A protein surface that places greasy side chains beside charged ones poses a double problem: a partner must cover the nonpolar groups without stranding the polar ones away from water. The site studied here, on a Halobacterial output domain-containing protein from Halobacteriales, was such a surface, made of helical, strand and loop residues. The binder was a nanobody, numbered sequentially rather than by an antibody scheme.

Target sequence: MNGELVVEYDEEFDRHVVEFDADDDRSTSEVVVYAVSEVSGEEPTTLRPLGTVIDPDALDTIFDRCPDDDRGDAHISFEYEGYEVTVFSHGRLTITESRT

Starting nanobody: EVQLVESGGGLVQPGGSLRLSCAASGRTFSDLNMAWFRQAPGQEREFVAGISYNGNVYLYADSVRGRFTNSRDNSKNTLYLQMNSLRAEDTAVYYCAADGRRPSTPRNGPSDMDYWGQGTLVTVSS

Co-folded model of the target and the binder:
């Protein structure tokens, strides 16, 4: 189901980029799994559970802070399925192959 | 009970680099999520960078993106902050902090931290 989620490839920086809206019905953790599935060519059910590398509830809420608390402009990075995944507070994520 | 001691602060020109170190003692370092905070004169303490206990998850303030790199060496019980492309607005006292609860994701609130160092001053001035 990627008709609403667009994974673009940025040749200049050799990375995949996904933009997603705060109004998206998908949680941040769901977007990560679908994006990595798309980049890797593996079905989502064959990937390791995201919870083995990062707490999905923490990831889903880290940028959903109270509006009055001033959403801090921050980004979080972790390795998942051989990729470096970075999630930004502005509804963007990037995927780069990890070099082992 | 954890003791944290920062070092590496100093005076540097804009565009310069510094590497901060934080030596930890008292408890197993690999049990702690670690973070750097900073406080400029007249400002509240602000989050800079965080790293999980096992080094696998990183959290950064966007203001330091591409310029600061947080790292840890669990064999030496040491946390590092490599600061490049320094600017005048980076002038602050930098604090090492530790979260003893070990969530898998670094936290960025000052109240989330159980242990604090004394701070090391970084001054960026021409």
């Amino acid at each position: 189901m990627n008709g609403e989620l667009v994974v673009e490839y940025d040749e200049e920086f050799d990375r995949h980029v996904v933009e997603f809206d705060a109004d998206d019905d998908r949680s941040t953790s769901e977007v990560v799994v679908y994006a990595v599935s798309e980049v890797s060519g593996e079905e989502p059910t064959t990937l390791r559970p995201l919870g083995t590398v990062i707490d999905p509830d923490a990831l889903d809420t880290i940028f959903d802070r109270c509006p009055d608390d001033d959403r801090g402009d921050a980004h979080i990075s972790f390795e998942y399925e051989g990729y470096e995944v970075t999630v930004f507070s502005h509804g963007r994520l990037t995927i780069t192959e990890s070099r082992t | 009970e954890v003791q944290l001691v920062e070092s590496g602060g100093g005076l540097v020109q804009p565009g310069g680099s510094l590497r901060l170190s934080c030596a930890a003692s008292g408890r197993t370092f690999s049990d702690l999520n670690m973070a750097w905070f900073r406080q400029a004169p007249g400002q509240e303490r602000e989050f800079v960078a965080g790293i999980s206990y096992n080094g696998n998850v990183y959290l950064y303030a966007d203001s330091v993106r591409g310029r600061f790199t947080n790292s840890r060496d669990n064999s030496k019980n040491t946390l590092y902050l490599q600061m490049n492309s320094l600017r005048a607005e980076d002038t602050a006292v930098y604090y090492c902090a530790a979260d003893g609860r070990r969530p898998s994701t670094p936290r960025n609130g000052p109240s989330d931290m159980d242990y604090w160092g004394q701070g090391t001053l970084v001054t960026v001035s021409s």

All structures and binding outcomes were computed by structure prediction, and none was measured.

In the starting model, the binder's Tyr58 and Tyr60 formed backbone hydrogen bonds with the target's Ser77 and His75, pairing like strands in a sheet. Binder Val57 and Leu59, in CDR2, lay against a nonpolar patch formed by target Ile54, Ile62 and Ile76. From CDR3, Ser104 hydrogen-bonded to the backbone of target Asp55, and Thr105 rested on target Ala58. This design was the first baseline.

## Variant 1: positions 104 and 108

Introducing serine 104 to histidine and asparagine 108 to tyrosine into CDR3 sharply lowered the binder's predicted affinity. Ser104 had supplied a hydrogen bond, while Asn108 had only grazed target Arg65. The variant could not be placed reliably on the target. Either ring may have been hard to accommodate, but their effects could not be separated.

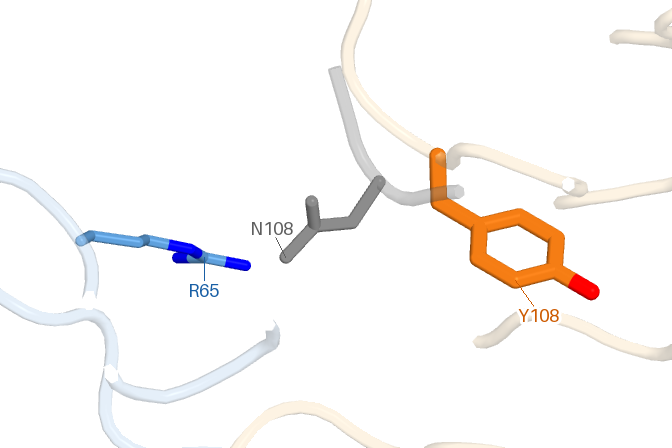
Asparagine 108 to tyrosine near target Arg65, overlaid on the earlier pose, with the old side chain gray, the new one orange and target residues blue. Throughout, dashed lines are the polar contacts of just the one model drawn; only those that persist from model to model count as bonds in the text.

## Variant 2: positions 56, 58 and 108

Under asparagine 56 to glutamine, tyrosine 58 to histidine and asparagine 108 to tyrosine, the modelled interface became much weaker. Binder Asn56 had skimmed target Ser77, Phe78 and Glu79, and Tyr58 had bonded through its backbone, which histidine could also do. Again no dependable complex emerged. Tyr108, common to both variants, was a suspect, though an unproven one.

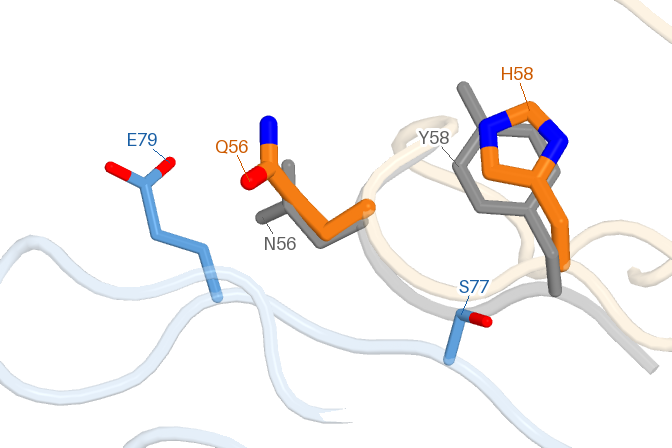
Asparagine 56 to glutamine and tyrosine 58 to histidine, overlaid on the earlier pose beside target Ser77 and Glu79.

## Variant 3: positions 59 and 105

With leucine 59 to valine and threonine 105 to tryptophan in place, the binder was predicted to fall far below the baseline. Its position on the target became uncertain. Valine may have been too short to reach target Ile62 and Ile76 as leucine had, or tryptophan too bulky beside target Ala58.

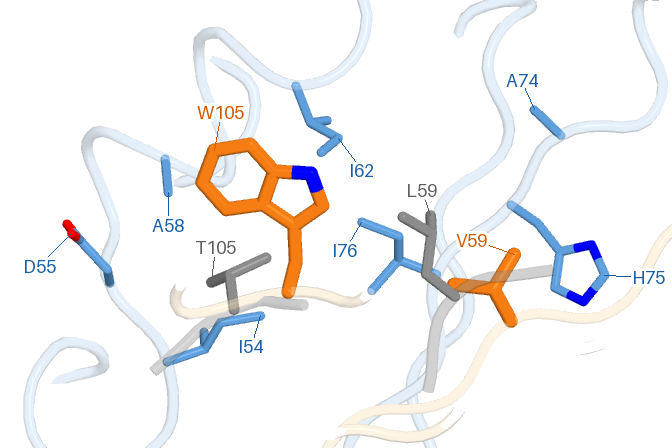
Leucine 59 to valine and threonine 105 to tryptophan, with target Ala58, Ile62 and Ile76.

## Variant 4: positions 58, 109 and 113

Tyrosine 58 to lysine, glycine 109 to tyrosine and methionine 113 to tyrosine amounted to a predicted gain for binding. Lys58 kept the backbone bond to target Ser77, and position 113 made no lasting contact before or after. Where glycine had offered nothing, Tyr109 lay against target Arg65, Asp69 and Arg71 and hydrogen-bonded to Asp69. Binder Leu59 also reached target Phe63.

Tyrosine suits a charged loop, since its ring can lie along arginine while its hydroxyl finds a polar partner. It was the likeliest contributor, and all three changes entered the baseline.

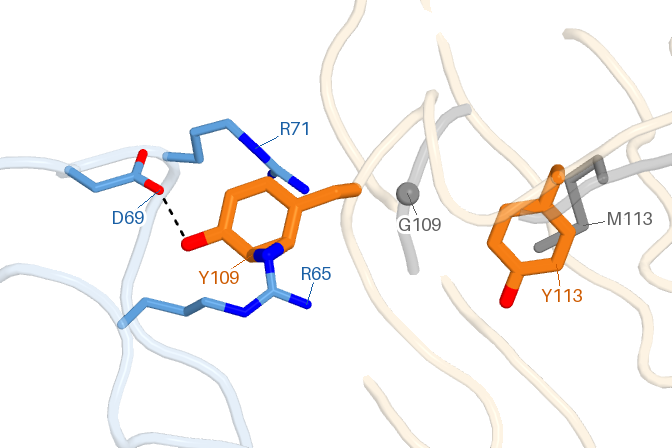
Glycine 109 to tyrosine and methionine 113 to tyrosine, with target Arg65, Asp69 and Arg71.

## Variant 5: positions 105 and 108

Introducing threonine 105 to valine and asparagine 108 to leucine raised the predicted affinity. Valine, shaped like threonine but lacking its hydroxyl, kept the contact with target Ala58 and added Ile54 and Ile76. Asn108 had by now been hovering near target Arg71 and Ala74, whereas leucine settled onto Ile62 and Phe63. Binder Tyr109 let go of target Arg71.

Covering the nonpolar patch with hydrocarbon instead of polar groups plausibly explained the gain. Both changes were carried forward.

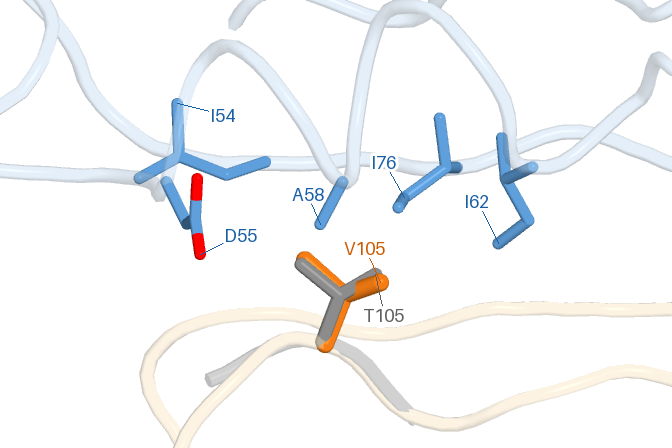
Threonine 105 to valine, with target Ile54, Ala58 and Ile76.

## Variant 6: positions 59 and 108

Under leucine 59 to arginine and leucine 108 to threonine, the computed interface weakened greatly. Both leucines had covered target Ile62 and Phe63. Arg59 retained only target Ile76, and Thr108 made no lasting contact. Binder Val57 also lost target Ile76, and binder Asp112 lost a salt bridge to target Arg65. A charged side chain and a short polar one were apparently poor covers for this greasy surface.

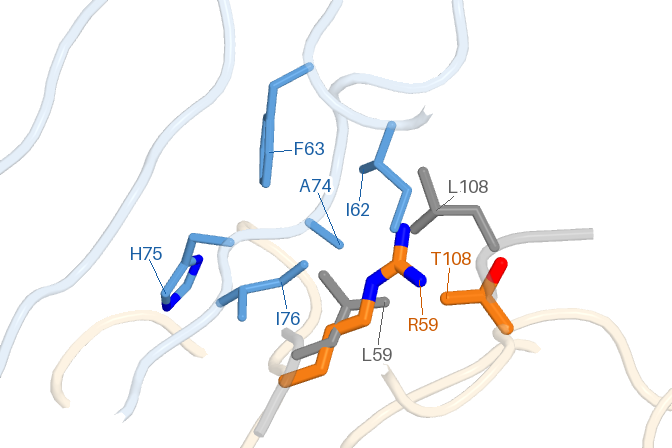
Leucine 59 to arginine and leucine 108 to threonine, with target Ile62, Phe63 and Ile76.

## Variant 7: positions 56 and 58

With asparagine 56 to lysine and lysine 58 to valine in place, the binder roughly matched the baseline in predicted binding. Lys56 skimmed the same target residues as asparagine had. Val58 preserved the backbone bond to target Ser77 and also leaned on that residue. Backbone pairing can accommodate quite different side chains, which probably accounted for the tolerance. Neither change was kept.

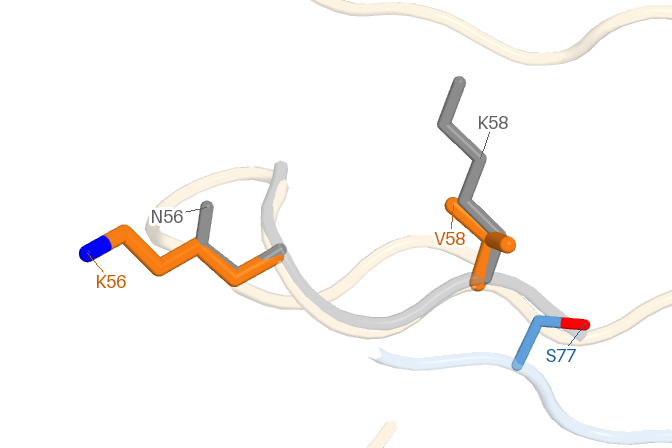
Lysine 58 to valine and asparagine 56 to lysine, beside target Ser77.

## Variant 8: positions 58, 59 and 107

Lysine 58 to leucine, leucine 59 to phenylalanine and arginine 107 to glutamate together meant a large predicted loss for binding. Leu58 held the backbone bond, and Phe59 added target Ala74 and His75 to leucine's partners. Glu107 turned a like-charge encounter with target Arg65 into a salt bridge. However, binder Leu108 lost target Phe63.

The larger ring may have crowded Leu108, but the contacts, mostly favorable in appearance, did not explain so large a fall.

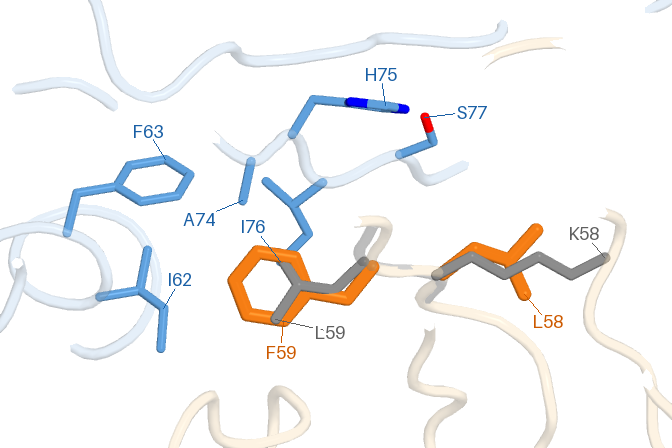
Leucine 59 to phenylalanine and lysine 58 to leucine, with target Ile62, Phe63, Ile76 and Ser77.

## Variant 9: positions 53 and 102

Introducing tyrosine 53 to glycine in CDR2 and arginine 102 to proline in CDR3 raised the predicted affinity. Neither position held a stable target contact before or after. Nearby, binder Pro103 came to rest on target Asp55, while Val105 withdrew from target Ile54 and Ile76.

Glycine frees a backbone and proline restrains it, so altered loop shape was a possible cause, though the contacts gave no clear answer. This variant became the baseline.

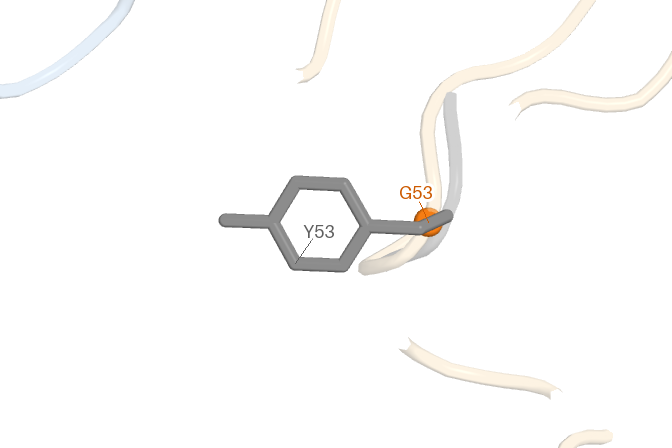
Tyrosine 53 to glycine, with no target residue close enough to be drawn.

## Variant 10: positions 57 and 106

Under valine 57 to arginine and proline 106 to serine, the predicted interface became far weaker. Val57 had nestled against target Ile54 and Ile76, and Pro106 had brushed target Ile62. No trustworthy binding geometry remained. A charge among the isoleucines, a slackened CDR3 or both could have been responsible.

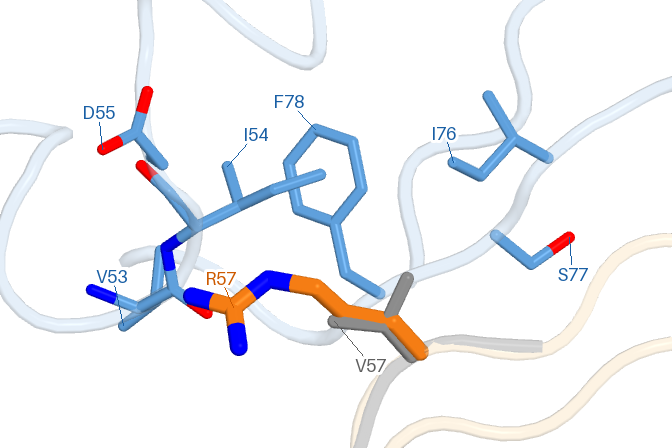
Valine 57 to arginine, overlaid on the earlier pose near target Ile54, Ile76 and Phe78.

## Variant 11: positions 102, 108 and 109

With proline 102 to lysine, leucine 108 to asparagine and tyrosine 109 to glycine in place, the binder was predicted to underperform the baseline. Lys102, like proline, stayed clear of the target. Asn108 left target Ile62 and Phe63 to hydrogen-bond with Arg71. Tyr109 had by this stage been lying on target Arg65 and bonding to the backbone of Arg65 and Cys66, whereas glycine merely grazed Arg71.

Binder Ser104 replaced Pro103 against target Asp55, forming a hydrogen bond, and Val105 regained target Ile54. These additions apparently could not repay the losses.

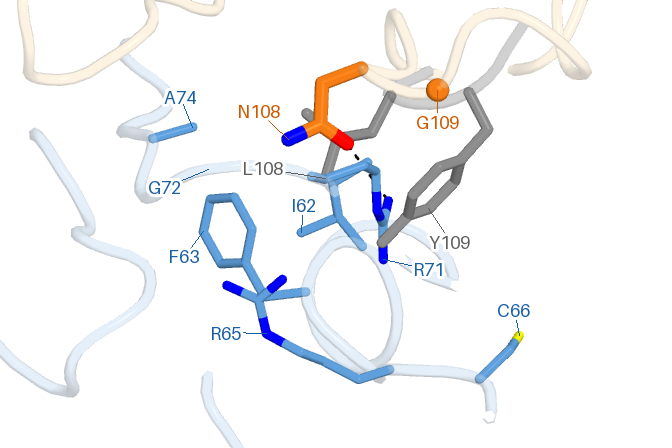
Leucine 108 to asparagine and tyrosine 109 to glycine, with target Ile62, Phe63, Arg65 and Arg71.

## Variant 12: positions 59 and 112

Leucine 59 to phenylalanine with aspartate 112 to serine was a heavy loss for modelled binding. The binder adopted a different pose, in which Phe59 kept target Ile62 and Ile76 but exchanged Phe63 for Ile54 and Ala58. Ser112 bonded to the backbone of target Asp64, whereas aspartate had lightly touched Arg65. The shift again suggested that the ring fitted poorly, although the serine may have contributed.

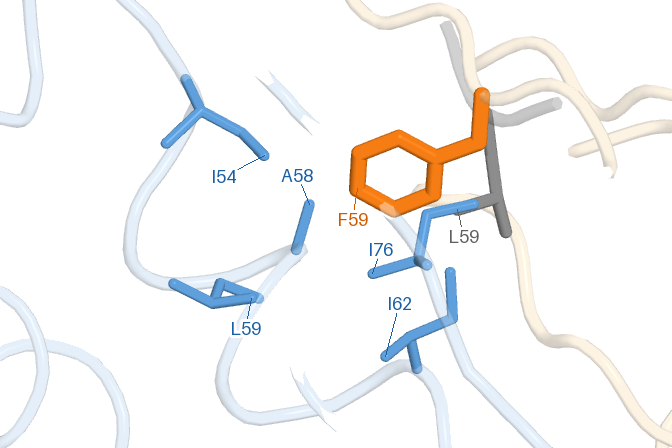
Leucine 59 to phenylalanine, with the old binder overlaid on the new pose, near target Ile54, Ala58, Ile62 and Ile76.

## Variant 13: positions 57 and 107

Introducing valine 57 to phenylalanine and arginine 107 to tyrosine greatly lowered the expected affinity. Arg107 had made no persistent contact in this baseline, and the variant's placement was unreliable. Phenylalanine, like arginine before it, may have been too large for Val57's seat on target Ile54 and Ile76.

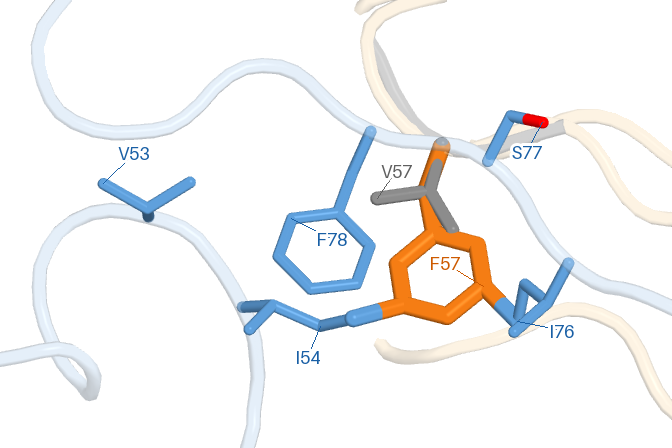
Valine 57 to phenylalanine, with target Ile54, Ile76 and Phe78.

## Variant 14: positions 106 and 112

Under proline 106 to arginine and aspartate 112 to glutamate, the computed interface became much weaker. No credible complex was obtained, although the original residues had only brushed target Ile62 and Arg65, respectively. Such light contacts explained little, and both residues may instead have supported the shape of CDR3.

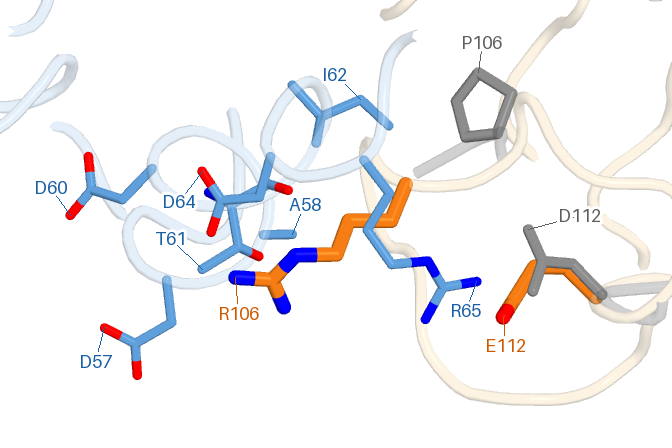
Proline 106 to arginine and aspartate 112 to glutamate, overlaid on the earlier pose near target Ile62, Asp64 and Arg65.

## Variant 15: positions 102 and 109

With proline 102 to asparagine and tyrosine 109 to glycine in place, predicted binding fell below the baseline. Asn102 just reached target Asp55, binder Pro103 lost that residue, and Val105 regained target Ile54. Gly109 gave up tyrosine's hold on target Arg65 and Cys66. Since Leu108 was retained this time, the decline pointed to Tyr109, Pro102 or both.

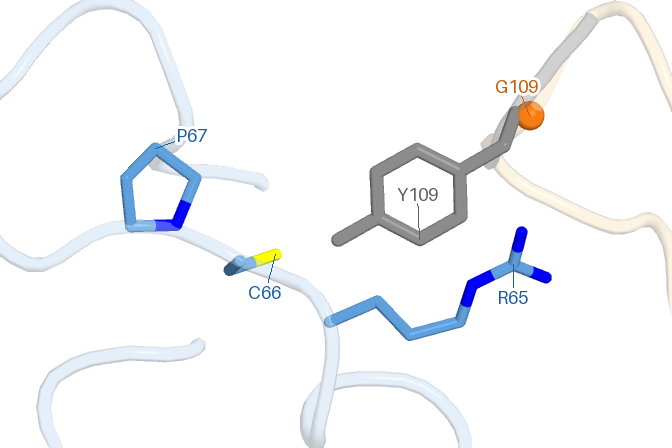
Tyrosine 109 to glycine, with target Arg65, Cys66 and Pro67.

## Variant 16: positions 59, 109 and 112

Leucine 59 to phenylalanine, tyrosine 109 to phenylalanine and aspartate 112 to arginine added up to a severe predicted loss for binding. The pose could not be established. Phe109 lacked the hydroxyl for bonding to the target backbone, Arg112 risked repulsion from target Arg65, and Phe59 again enlarged a side chain on the nonpolar patch. Any of these could have mattered.

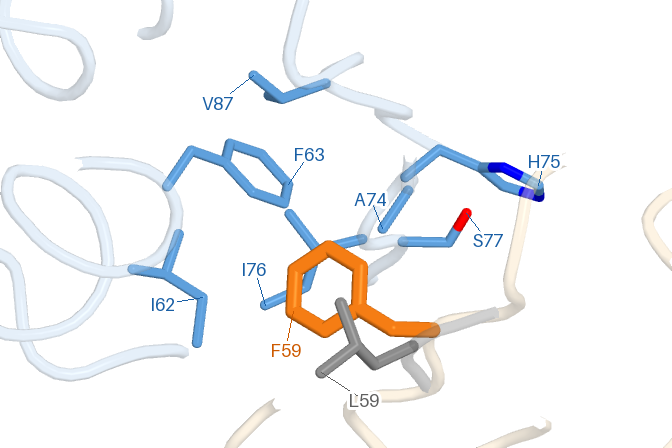
Leucine 59 to phenylalanine, overlaid on the earlier pose among target Ile62, Phe63 and Ile76.

## The resulting design

The best design overall was variant 9, which included the changes from variants 4 and 5. Its interface was confidently modelled, and its predicted binding far exceeded that of the starting nanobody.

Final nanobody: EVQLVESGGGLVQPGGSLRLSCAASGRTFSDLNMAWFRQAPGQEREFVAGISGNGNVKLYADSVRGRFTNSRDNSKNTLYLQMNSLRAEDTAVYYCAADGRPPSVPRLYPSDYDYWGQGTLVTVSS

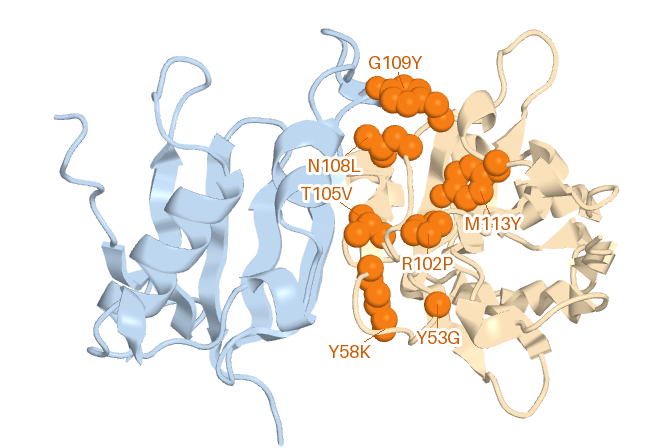
The whole final complex, with the target pale blue, the binder pale orange and side chains that differ from the start as orange spheres.

## What the target asked of a binder

The predictions favored backbone pairing from binder positions 58 and 60 to target Ser77 and His75, with lysine or valine both accepted at 58. In the framework, binder Asp62 bonded to target Asp73 and His75, and binder Arg65 lay on target His75 and Phe88, though neither was varied.

Over the nonpolar patch, they favored modest aliphatic side chains: binder Val57 on target Ile54 and Ile76, Leu59 on Ile62, Phe63 and Ile76, Val105 on Ala58, and Leu108 on Ile62 and Phe63. At the polar rim they favored binder Tyr109, with both ring and hydroxyl, against target Arg65 and Cys66. Binder Gly53 and Pro102 helped as a pair, perhaps through loop shape.

The predictions disfavored aromatic rings at binder positions 57, 59, 105 and 108, charge at 57 or 59, a shortened side chain at 59, polar residues at 108, and replacement of Pro106, Arg107 or Asp112. Because changes always came in groups, these cautions rested on patterns rather than isolated tests.